Redesigning a nanobody against an Acetobacteraceae acyl dehydratase

Target sequence: MMRDDALPEVSLLVDRAAILAYAAITDDFNPLHVDEAFAAGTPYGRPIAHGMLSLNLVWQSLRRAFGDAVPIALEVRFVRPVLQDTRVTAGGRRRAGDDGYEVWVRDAEGQDVIRGLAWPGVGGGRDA

Starting nanobody: EVQLVESGGGLVRAGGSLRLSCAASLRTSDDRDVYYGWFRQDPGKEREFVAAIDWSDGSTSYPDSVKGRFTISKDNARNAVYLQMNNLKPEDTAVYYCAVLVVSRATGEVDDYWGQGTQVTVSS

A model of the two together, with the target as the first chain:
Amino acid sequence: MMRDDALPEVSLLVDRAAILAYAAITDDFNPLHVDEAFAAGTPYGRPIAHGMLSLNLVWQSLRRAFGDAVPIALEVRFVRPVLQDTRVTAGGRRRAGDDGYEVWVRDAEGQDVIRGLAWPGVGGGRDA
Amino acid sequence: EVQLVESGGGLVRAGGSLRLSCAASLRTSDDRDVYYGWFRQDPGKEREFVAAIDWSDGSTSYPDSVKGRFTISKDNARNAVYLQMNNLKPEDTAVYYCAVLVVSRATGEVDDYWGQGTQVTVSS
Repeated sequence: MMRDDALPEVSLLVDRAAILAYAAITDDFNPLHVDEAFAAGTPYGRPIAHGMLSLNLVWQSLRRAFGDAVPIALEVRFVRPVLQDTRVTAGGRRRAGDDGYEVWVRDAEGQDVIRGLAWPGVGGGRDA
Repeated sequence: EVQLVESGGGLVRAGGSLRLSCAASLRTSDDRDVYYGWFRQDPGKEREFVAAIDWSDGSTSYPDSVKGRFTISKDNARNAVYLQMNNLKPEDTAVYYCAVLVVSRATGEVDDYWGQGTQVTVSS
């Protein structure tokens, strides 16, 4: 049976409550993440989310597709920050010619926040 | 590792001026965006943003509470920033902290580094 080309999408509205909750979990209260007055004076204009907040969505998409037991090699680049009050969506698509997936996190306008590659069945000890 | 040392605090009368300095012991790498900032905190209150400067282009920002009275500036050669505080008011009394915020372009992660603080007291 052939596997679908598209990974399940995972979305999050990255509002102030989401950012502050993540700050508390990680003990990372950097003003660029949590101080609205400071952030307003930067080119960003608003607080930005911690980068790992978006990366967790990619993992959720992969785990929905492949389950918890399959090792997955993942390679990502952060290409754009996520401003407070932005909805972002993780997804992916099977690559032609191998078992790998292109993965991403995108904003509502379709701009990439994260770009990456994932290889299900390849992990820390399976592929030499 | 970035280490920061503030100086220049003290006691002044309302309407007076002070100049705070913040010297960094190390510079960060060129692959990052860097912001220097001044923040202040009274005992039992939340930290308040006071001034910031983008290290690369020199653009500055201030909240309304200090705009027009405070000026942040930088000295690239000394790896230092300054806060000129004019027309000081009793409500400006606080411990003033210098901070450096470093944004990694590669990961989007933000690191912050803080000094120990310098006391500014403005009497009536």

The site centres on the target's Asp28 to Tyr44, a stretch of loop and helix that includes hydrophobic Pro31, Leu32 and Phe38. A second patch runs from Val76 to Pro81. The nanobody meets the site with its CDR loops and with framework residues such as Phe39, Phe49 and Trp114. Numbering is sequential along each chain, not by an antibody scheme.

All structures and effects here come from comparing computed models, and none is measured. Each design alters the incumbent, the best nanobody so far, and is judged against it.

1. How do Y35I and L101Q rate: helpful, harmful or neutral? Very harmful, by prediction. The nanobody's Tyr35 in CDR1 rests on the target's Pro43, and its Leu101 in CDR3 lies against the target's Pro31, Leu32 and Phe38. The variant has no reliable pose. A polar amide probably suits that oily patch poorly, though the lost ring may also matter.

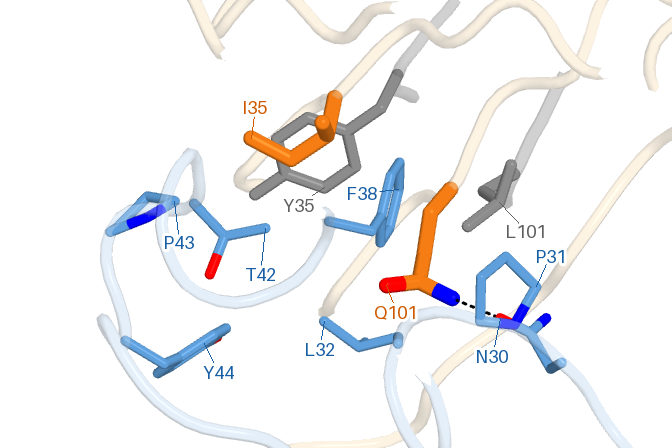
L101Q and Y35I near Pro31, Leu32, Phe38 and Pro43, with old side chains gray, new ones orange and target residues blue. Each close-up shows one of several predicted models, with close polar atoms joined by dashes; the text goes by what most predictions agree on, which may be fewer bonds.

2. Briefly, what do L101V, E109N and D112Y do to binding? They are predicted to impair it. In CDR3, Glu109 has no lasting target contact, while Asp112 touches the target's Asn30 near the like-charged Asp28. The new model is too uncertain to show contacts. Valine may be too short to replace Leu101, or tyrosine too bulky at 112.

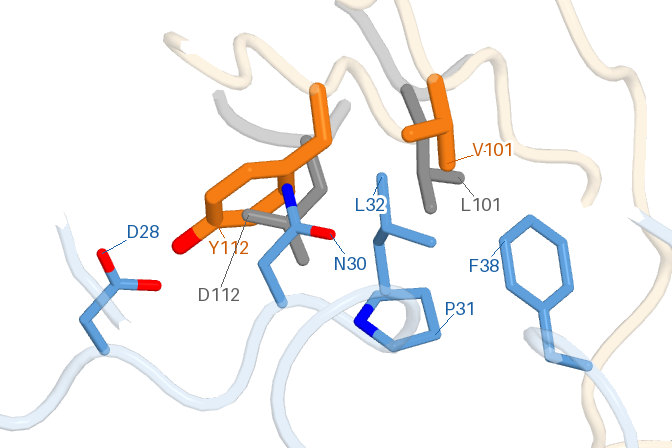
L101V and D112Y near the target's Asp28, Asn30, Pro31 and Phe38.

3. With D54I, V103K and D112E, is the binder stronger or weaker? Much weaker, the model predicts, and its placement is unclear. The nanobody's Asp54 in CDR2 has no steady partner, but its Val103 in CDR3 leans on the target's Leu32, an unpromising neighbour for charged lysine. Glutamate at 112 keeps the negative charge and extends its reach. Blame cannot be divided among the three.

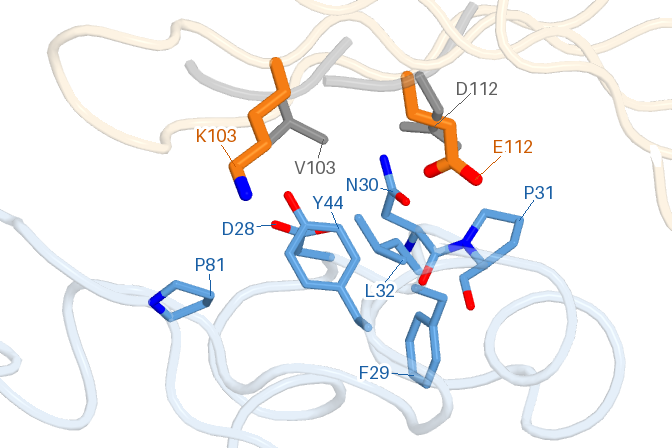
D112E and V103K, laid onto the earlier pose, near the target's Asp28, Asn30 and Leu32.

4. Would D33P and L101H disrupt binding? Yes, severely in the prediction, which finds no dependable arrangement. The nanobody's Asp33 only grazes the target's Tyr44, but proline could reshape CDR1. Histidine replaces Leu101 with a polar ring, plausibly a poor partner for the target's Pro31, Leu32 and Phe38.

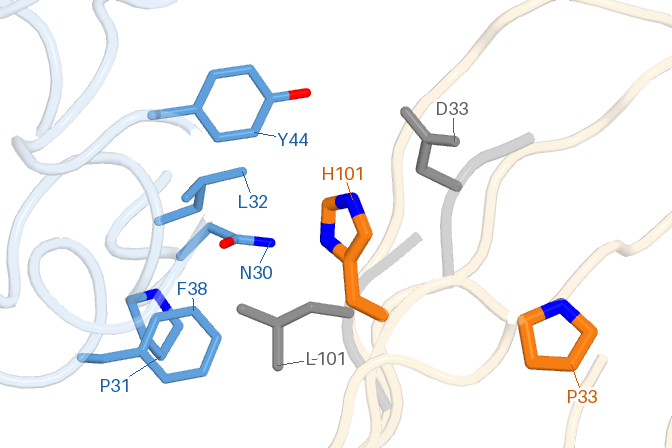
L101H and D33P, laid onto the earlier pose, near the target's Leu32, Phe38 and Tyr44.

5. Do Y35F, T107W and G108D disrupt association? No, they are predicted to promote it. Phe35 keeps the target's Pro43 and adds Leu32, Phe38 and Thr42. In CDR3, Thr107 reaches only the target's Phe78, whereas tryptophan also covers Arg80 and Pro81. Asp108, like the glycine before it, finds no steady partner. The nanobody's Asp33 gains a hydrogen bond to the target's Tyr44, while its Val110 leaves Asn30. Broader aromatic packing is the likely benefit, and all three changes enter the new incumbent.

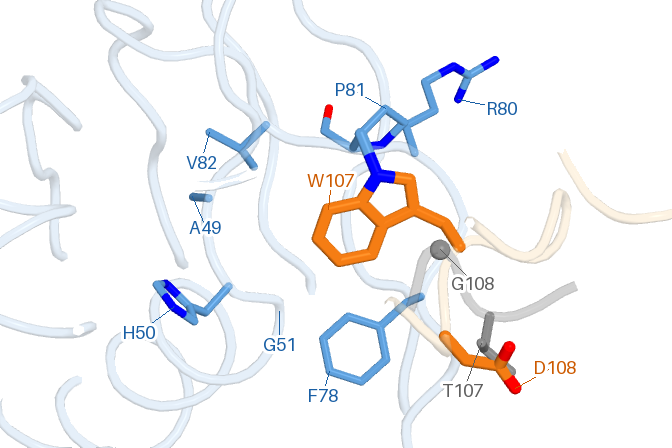
T107W and G108D, with the old binder laid onto the new pose, near the target's Phe78, Arg80 and Pro81.

6. Are V110T and D112L an upgrade or a downgrade? A steep predicted downgrade, without a trustworthy pose. The nanobody's Val110 in CDR3 sits against the target's Leu32 and His33, and threonine swaps one of its methyl groups for a hydroxyl. Leucine removes the polar group beside the target's Asn30. Either could be costly.

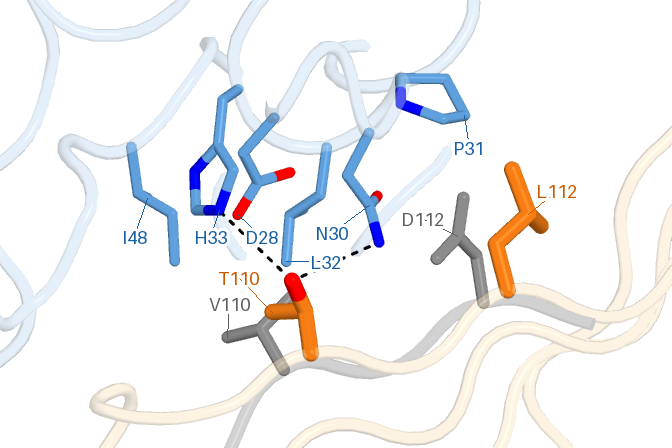
V110T and D112L near the target's Asn30, Leu32 and His33.

7. Do L101Y and V103M help, hurt or do neither? They hurt predicted binding badly. The nanobody's Leu101 fits against the target's Pro31, Leu32 and Phe38, and its Val103 now touches Leu32 and Tyr44. Both replacements are larger, so crowding is possible, but the variant cannot be placed well enough to tell.

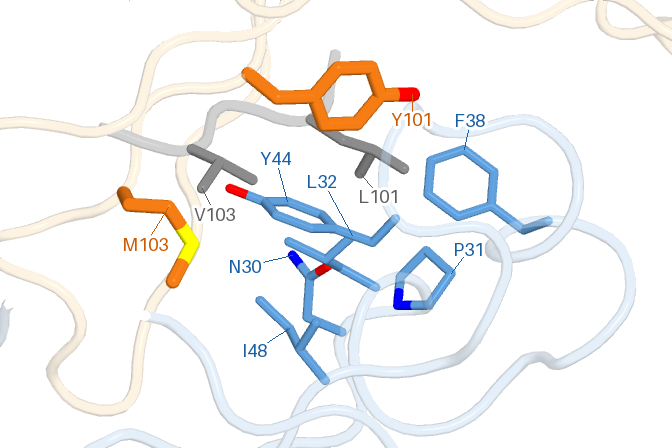
L101Y and V103M near the target's Pro31, Leu32, Phe38 and Tyr44.

8. In brief, how do F35W and L101I affect binding? They improve it in the model, and both pass into the incumbent. Trp35 keeps the target's Phe38 and Thr42 but gives up Leu32 and Pro43. Ile101 keeps Pro31 and Phe38 but leaves Leu32. The nanobody's Asp33 also loses its hydrogen bond. These thinner contacts do not explain the gain, though branched isoleucine might steady CDR3.

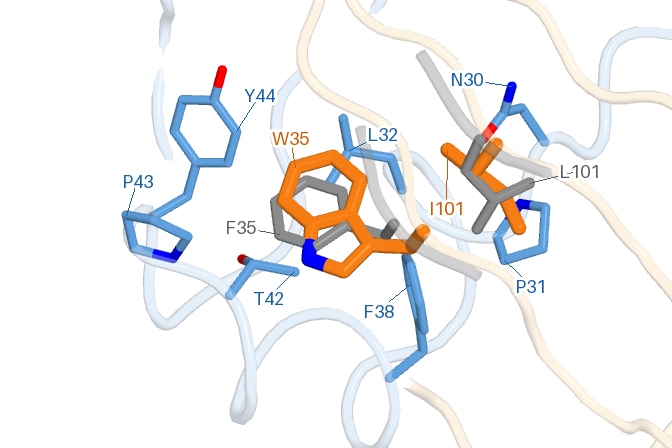
F35W and L101I near the target's Pro31, Leu32, Phe38 and Thr42.

9. Would W35Y and D108F make a stronger or weaker binder? A stronger one, by prediction. The restored Tyr35 holds the target's Phe38 and Thr42 and regains Pro43. Where Asp108 has no partner, phenylalanine lies across the target's Val79, Arg80 and Pro81, although the nanobody's Trp107 lets go of Tyr44 and Pro81. Covering that patch with a hydrophobic ring plausibly contributes, but neither change is tested alone. This design becomes the incumbent.

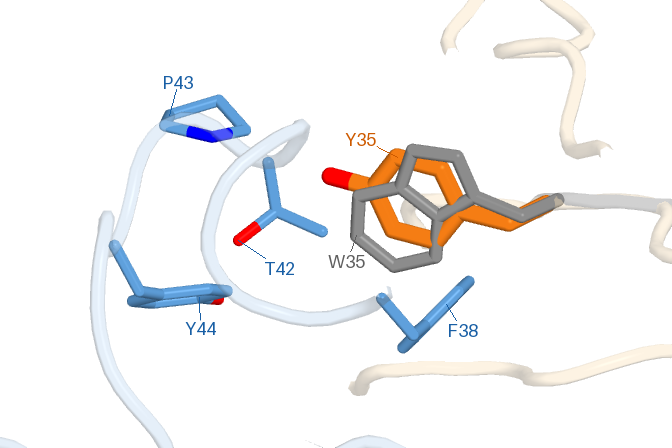
W35Y near the target's Phe38, Thr42 and Pro43.

10. Would Y35L, I101Y and V110L disrupt binding? Yes, the predicted loss is large, and no convincing pose emerges. Leucine removes the ring lying on the target's Phe38, Thr42 and Pro43. The other changes enlarge side chains already packed against the target, 101 on Pro31 and Phe38, and 110 on Leu32 and His33. Shape may matter here as much as hydrophobicity.

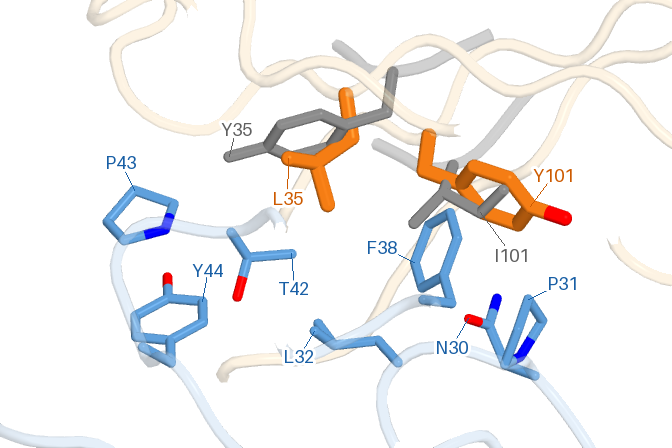
Y35L and I101Y near the target's Pro31, Phe38, Thr42 and Pro43.

11. Do V110N and D112T disrupt association? Yes, strongly in the model. Asn110 trades valine's packing on the target's Leu32 and His33 for contact with Asn30 and a hydrogen bond to His33. Thr112 removes the like charge near the target's Asp28, hydrogen-bonds to Asn30 and touches Pro31. Meanwhile the nanobody's framework Arg47 loses its hydrogen bond to the target's Phe29 backbone. The new polar contacts apparently fail to repay these losses.

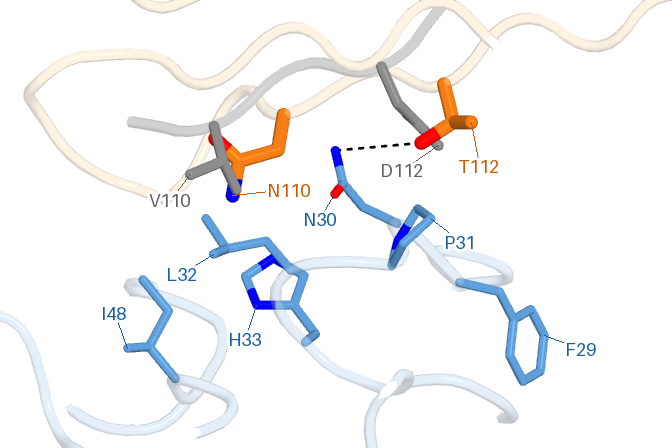
V110N and D112T near the target's Asn30, Pro31, Leu32 and His33.

12. Is the Y35I, I101M variant an upgrade or a downgrade? A major downgrade in predicted binding. Ile35 keeps the target's Phe38 and Thr42 but misses Pro43. Met101 touches the same Pro31 and Phe38 as isoleucine, and the nanobody's Arg47 again loses its backbone bond. These modest differences only partly explain the drop. A flat ring at 35 and a less flexible chain at 101 may fit better.

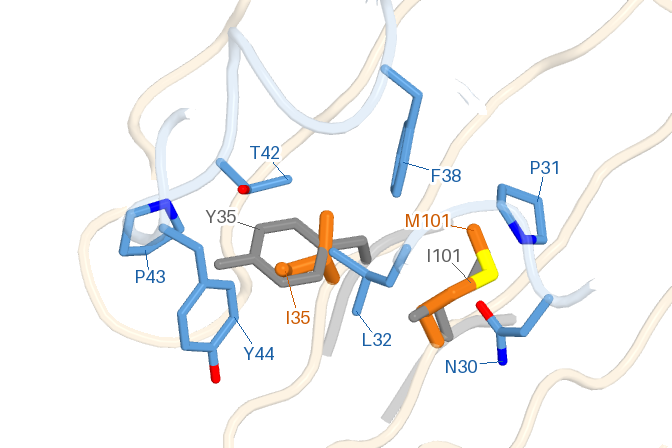
Y35I and I101M near the target's Pro31, Phe38, Thr42 and Pro43.

13. How do Y35Q and S61Y rate: helpful, harmful or neutral? Very harmful, the model says. Gln35 keeps the target's Phe38 and Thr42 but loses Pro43. In CDR2, Ser61 merely brushes the target's Gly41, whereas tyrosine presses on Ala37, Ala40 and Gly41. The nanobody shifts, and its Arg47 and Asp111 lose their hydrogen bonds to the target's Phe29 and Asn30. The added bulk may lever it out of place.

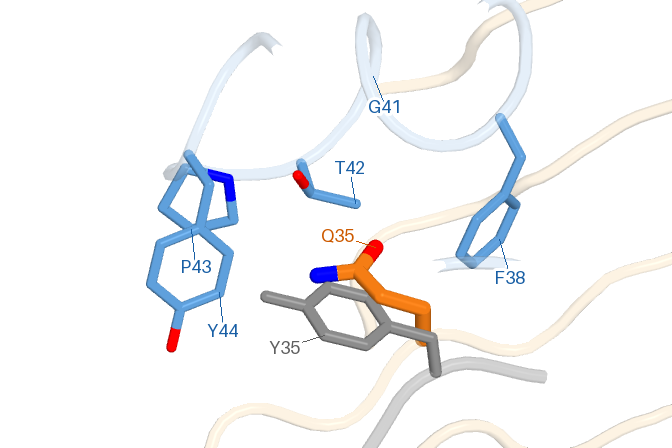
Y35Q near the target's Phe38, Thr42 and Pro43.

14. Briefly, what do S61T, I101Y and W107F do to binding? They greatly impair it, by prediction. Tyr101 keeps the target's Phe38 but leaves Pro31 for Gly41 and Thr42, hydrogen-bonding to the Gly41 backbone. Thr61 has no steady contact, and Phe107 loses tryptophan's hold on the target's Arg77. The pose moves, pulling the nanobody's Tyr35 off Phe38 and Thr42, despite a new salt bridge from its Arg47 to the target's Asp35. Tyrosine may be too large for position 101.

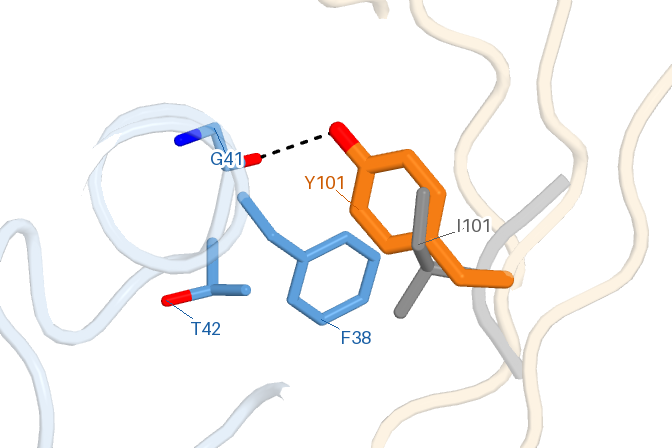
I101Y, with the old binder laid onto the new pose, near the target's Phe38, Gly41 and Thr42.

15. With D33T and D112V, is the binder stronger or weaker? Weaker in the prediction. Thr33 loses aspartate's faint contact with the target's Tyr44. Val112 removes the like charge near the target's Asp28, keeps Asn30 and adds Pro31, while the nanobody's Tyr35 slips off Pro43. The contacts give no clear cause, but relieving the apparent repulsion is not enough.

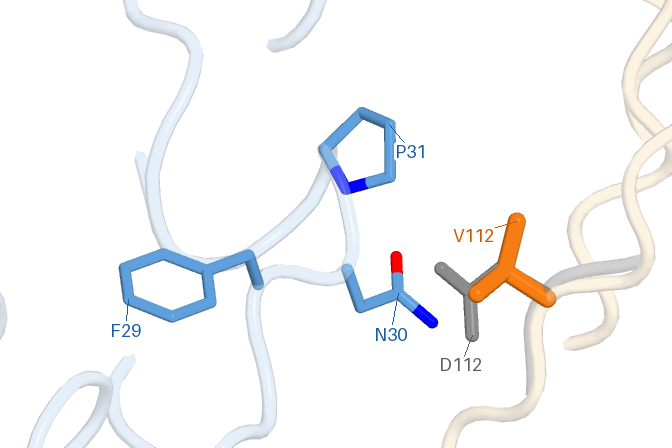
D112V near the target's Phe29, Asn30 and Pro31.

16. Would V103W and F108G disrupt binding? Yes, predicted binding falls. Trp103 packs against the target's Leu32 and Tyr44, which valine now scarcely reaches. Glycine at 108, however, gives up the target's Val79, Arg80 and Pro81, and the nanobody's Tyr35 loses Pro43. The lost packing probably outweighs the new.

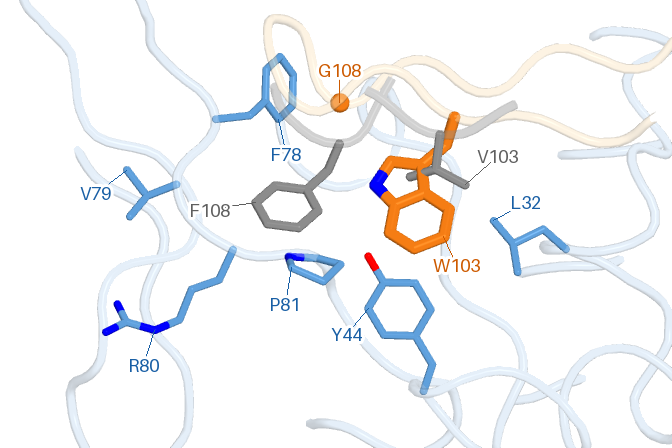
F108G and V103W near the target's Leu32, Tyr44, Val79, Arg80 and Pro81.

17. Do Y35F and D111Y disrupt association? No, predicted association is about the same, and the incumbent stays. Phe35 keeps the target's Phe38, Thr42 and Pro43 and adds Tyr44, suggesting that the hydroxyl is dispensable. Position 111 in CDR3 bonds to the target's Asn30 through its own backbone, which tyrosine does just as aspartate does.

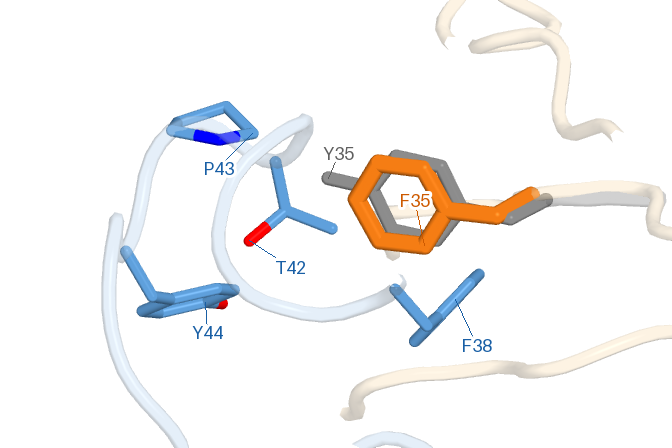
Y35F near the target's Phe38, Thr42, Pro43 and Tyr44.

18. Are V110E and D112M an upgrade or a downgrade? A severe predicted downgrade, with no credible pose. Glutamate puts a charge where valine packs on the target's Leu32 and His33, which is likely unfavorable. Methionine replaces the short aspartate beside the target's Asn30 and may share the blame.

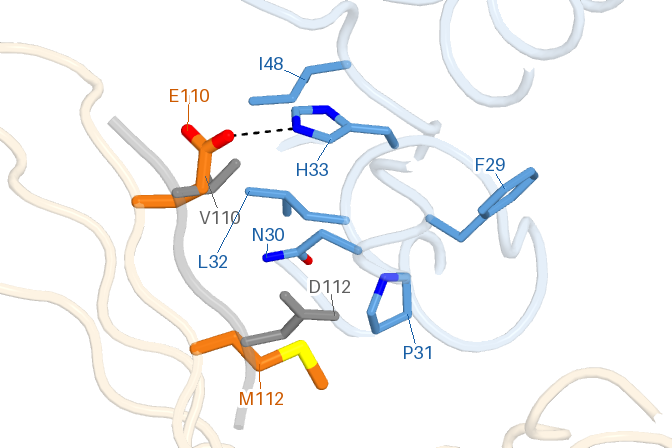
V110E and D112M near the target's Asn30, Leu32 and His33.

The best nanobody is design 9, which differs from the start by L101I, T107W and G108F. It is predicted to bind far better than the start, with a confidently modelled interface.

Final sequence: EVQLVESGGGLVRAGGSLRLSCAASLRTSDDRDVYYGWFRQDPGKEREFVAAIDWSDGSTSYPDSVKGRFTISKDNARNAVYLQMNNLKPEDTAVYYCAVIVVSRAWFEVDDYWGQGTQVTVSS

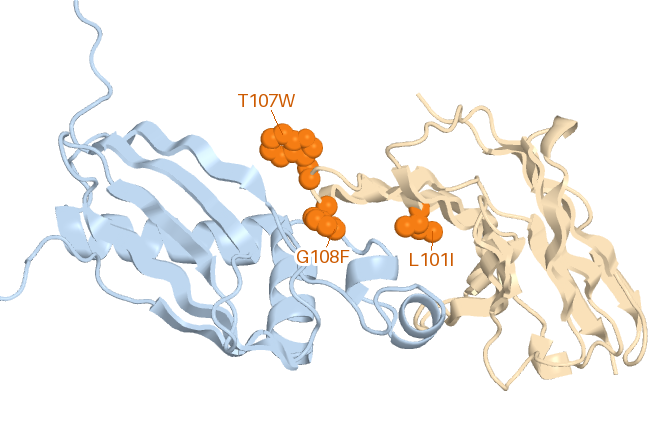
The final complex, with the target pale blue, the nanobody pale orange and side chains that differ from the start as orange spheres.

The predictions favor a hydrophobic core around the target's Pro31 and Phe38, formed by the nanobody's Ile101 with Phe39, Phe49, Ala52 and Trp114. They favor an aromatic ring at nanobody position 35 over the target's Phe38, Thr42 and Pro43, and compact Val110 against Leu32 and His33. Large rings at 107 and 108 cover the target's Arg77 and Val79 to Pro81. Hydrogen bonds from the nanobody's Arg47 and the backbone of its residue 111 hold the target's Phe29 and Asn30.

The predictions disfavor non-aromatic residues at 35, anything tried at 101 other than leucine or isoleucine, polar or larger residues at 110, and possibly bulk at 61. Every design replacing Asp112 also fares worse, despite the target's nearby Asp28. Because changes always come in groups, each of these preferences remains an inference.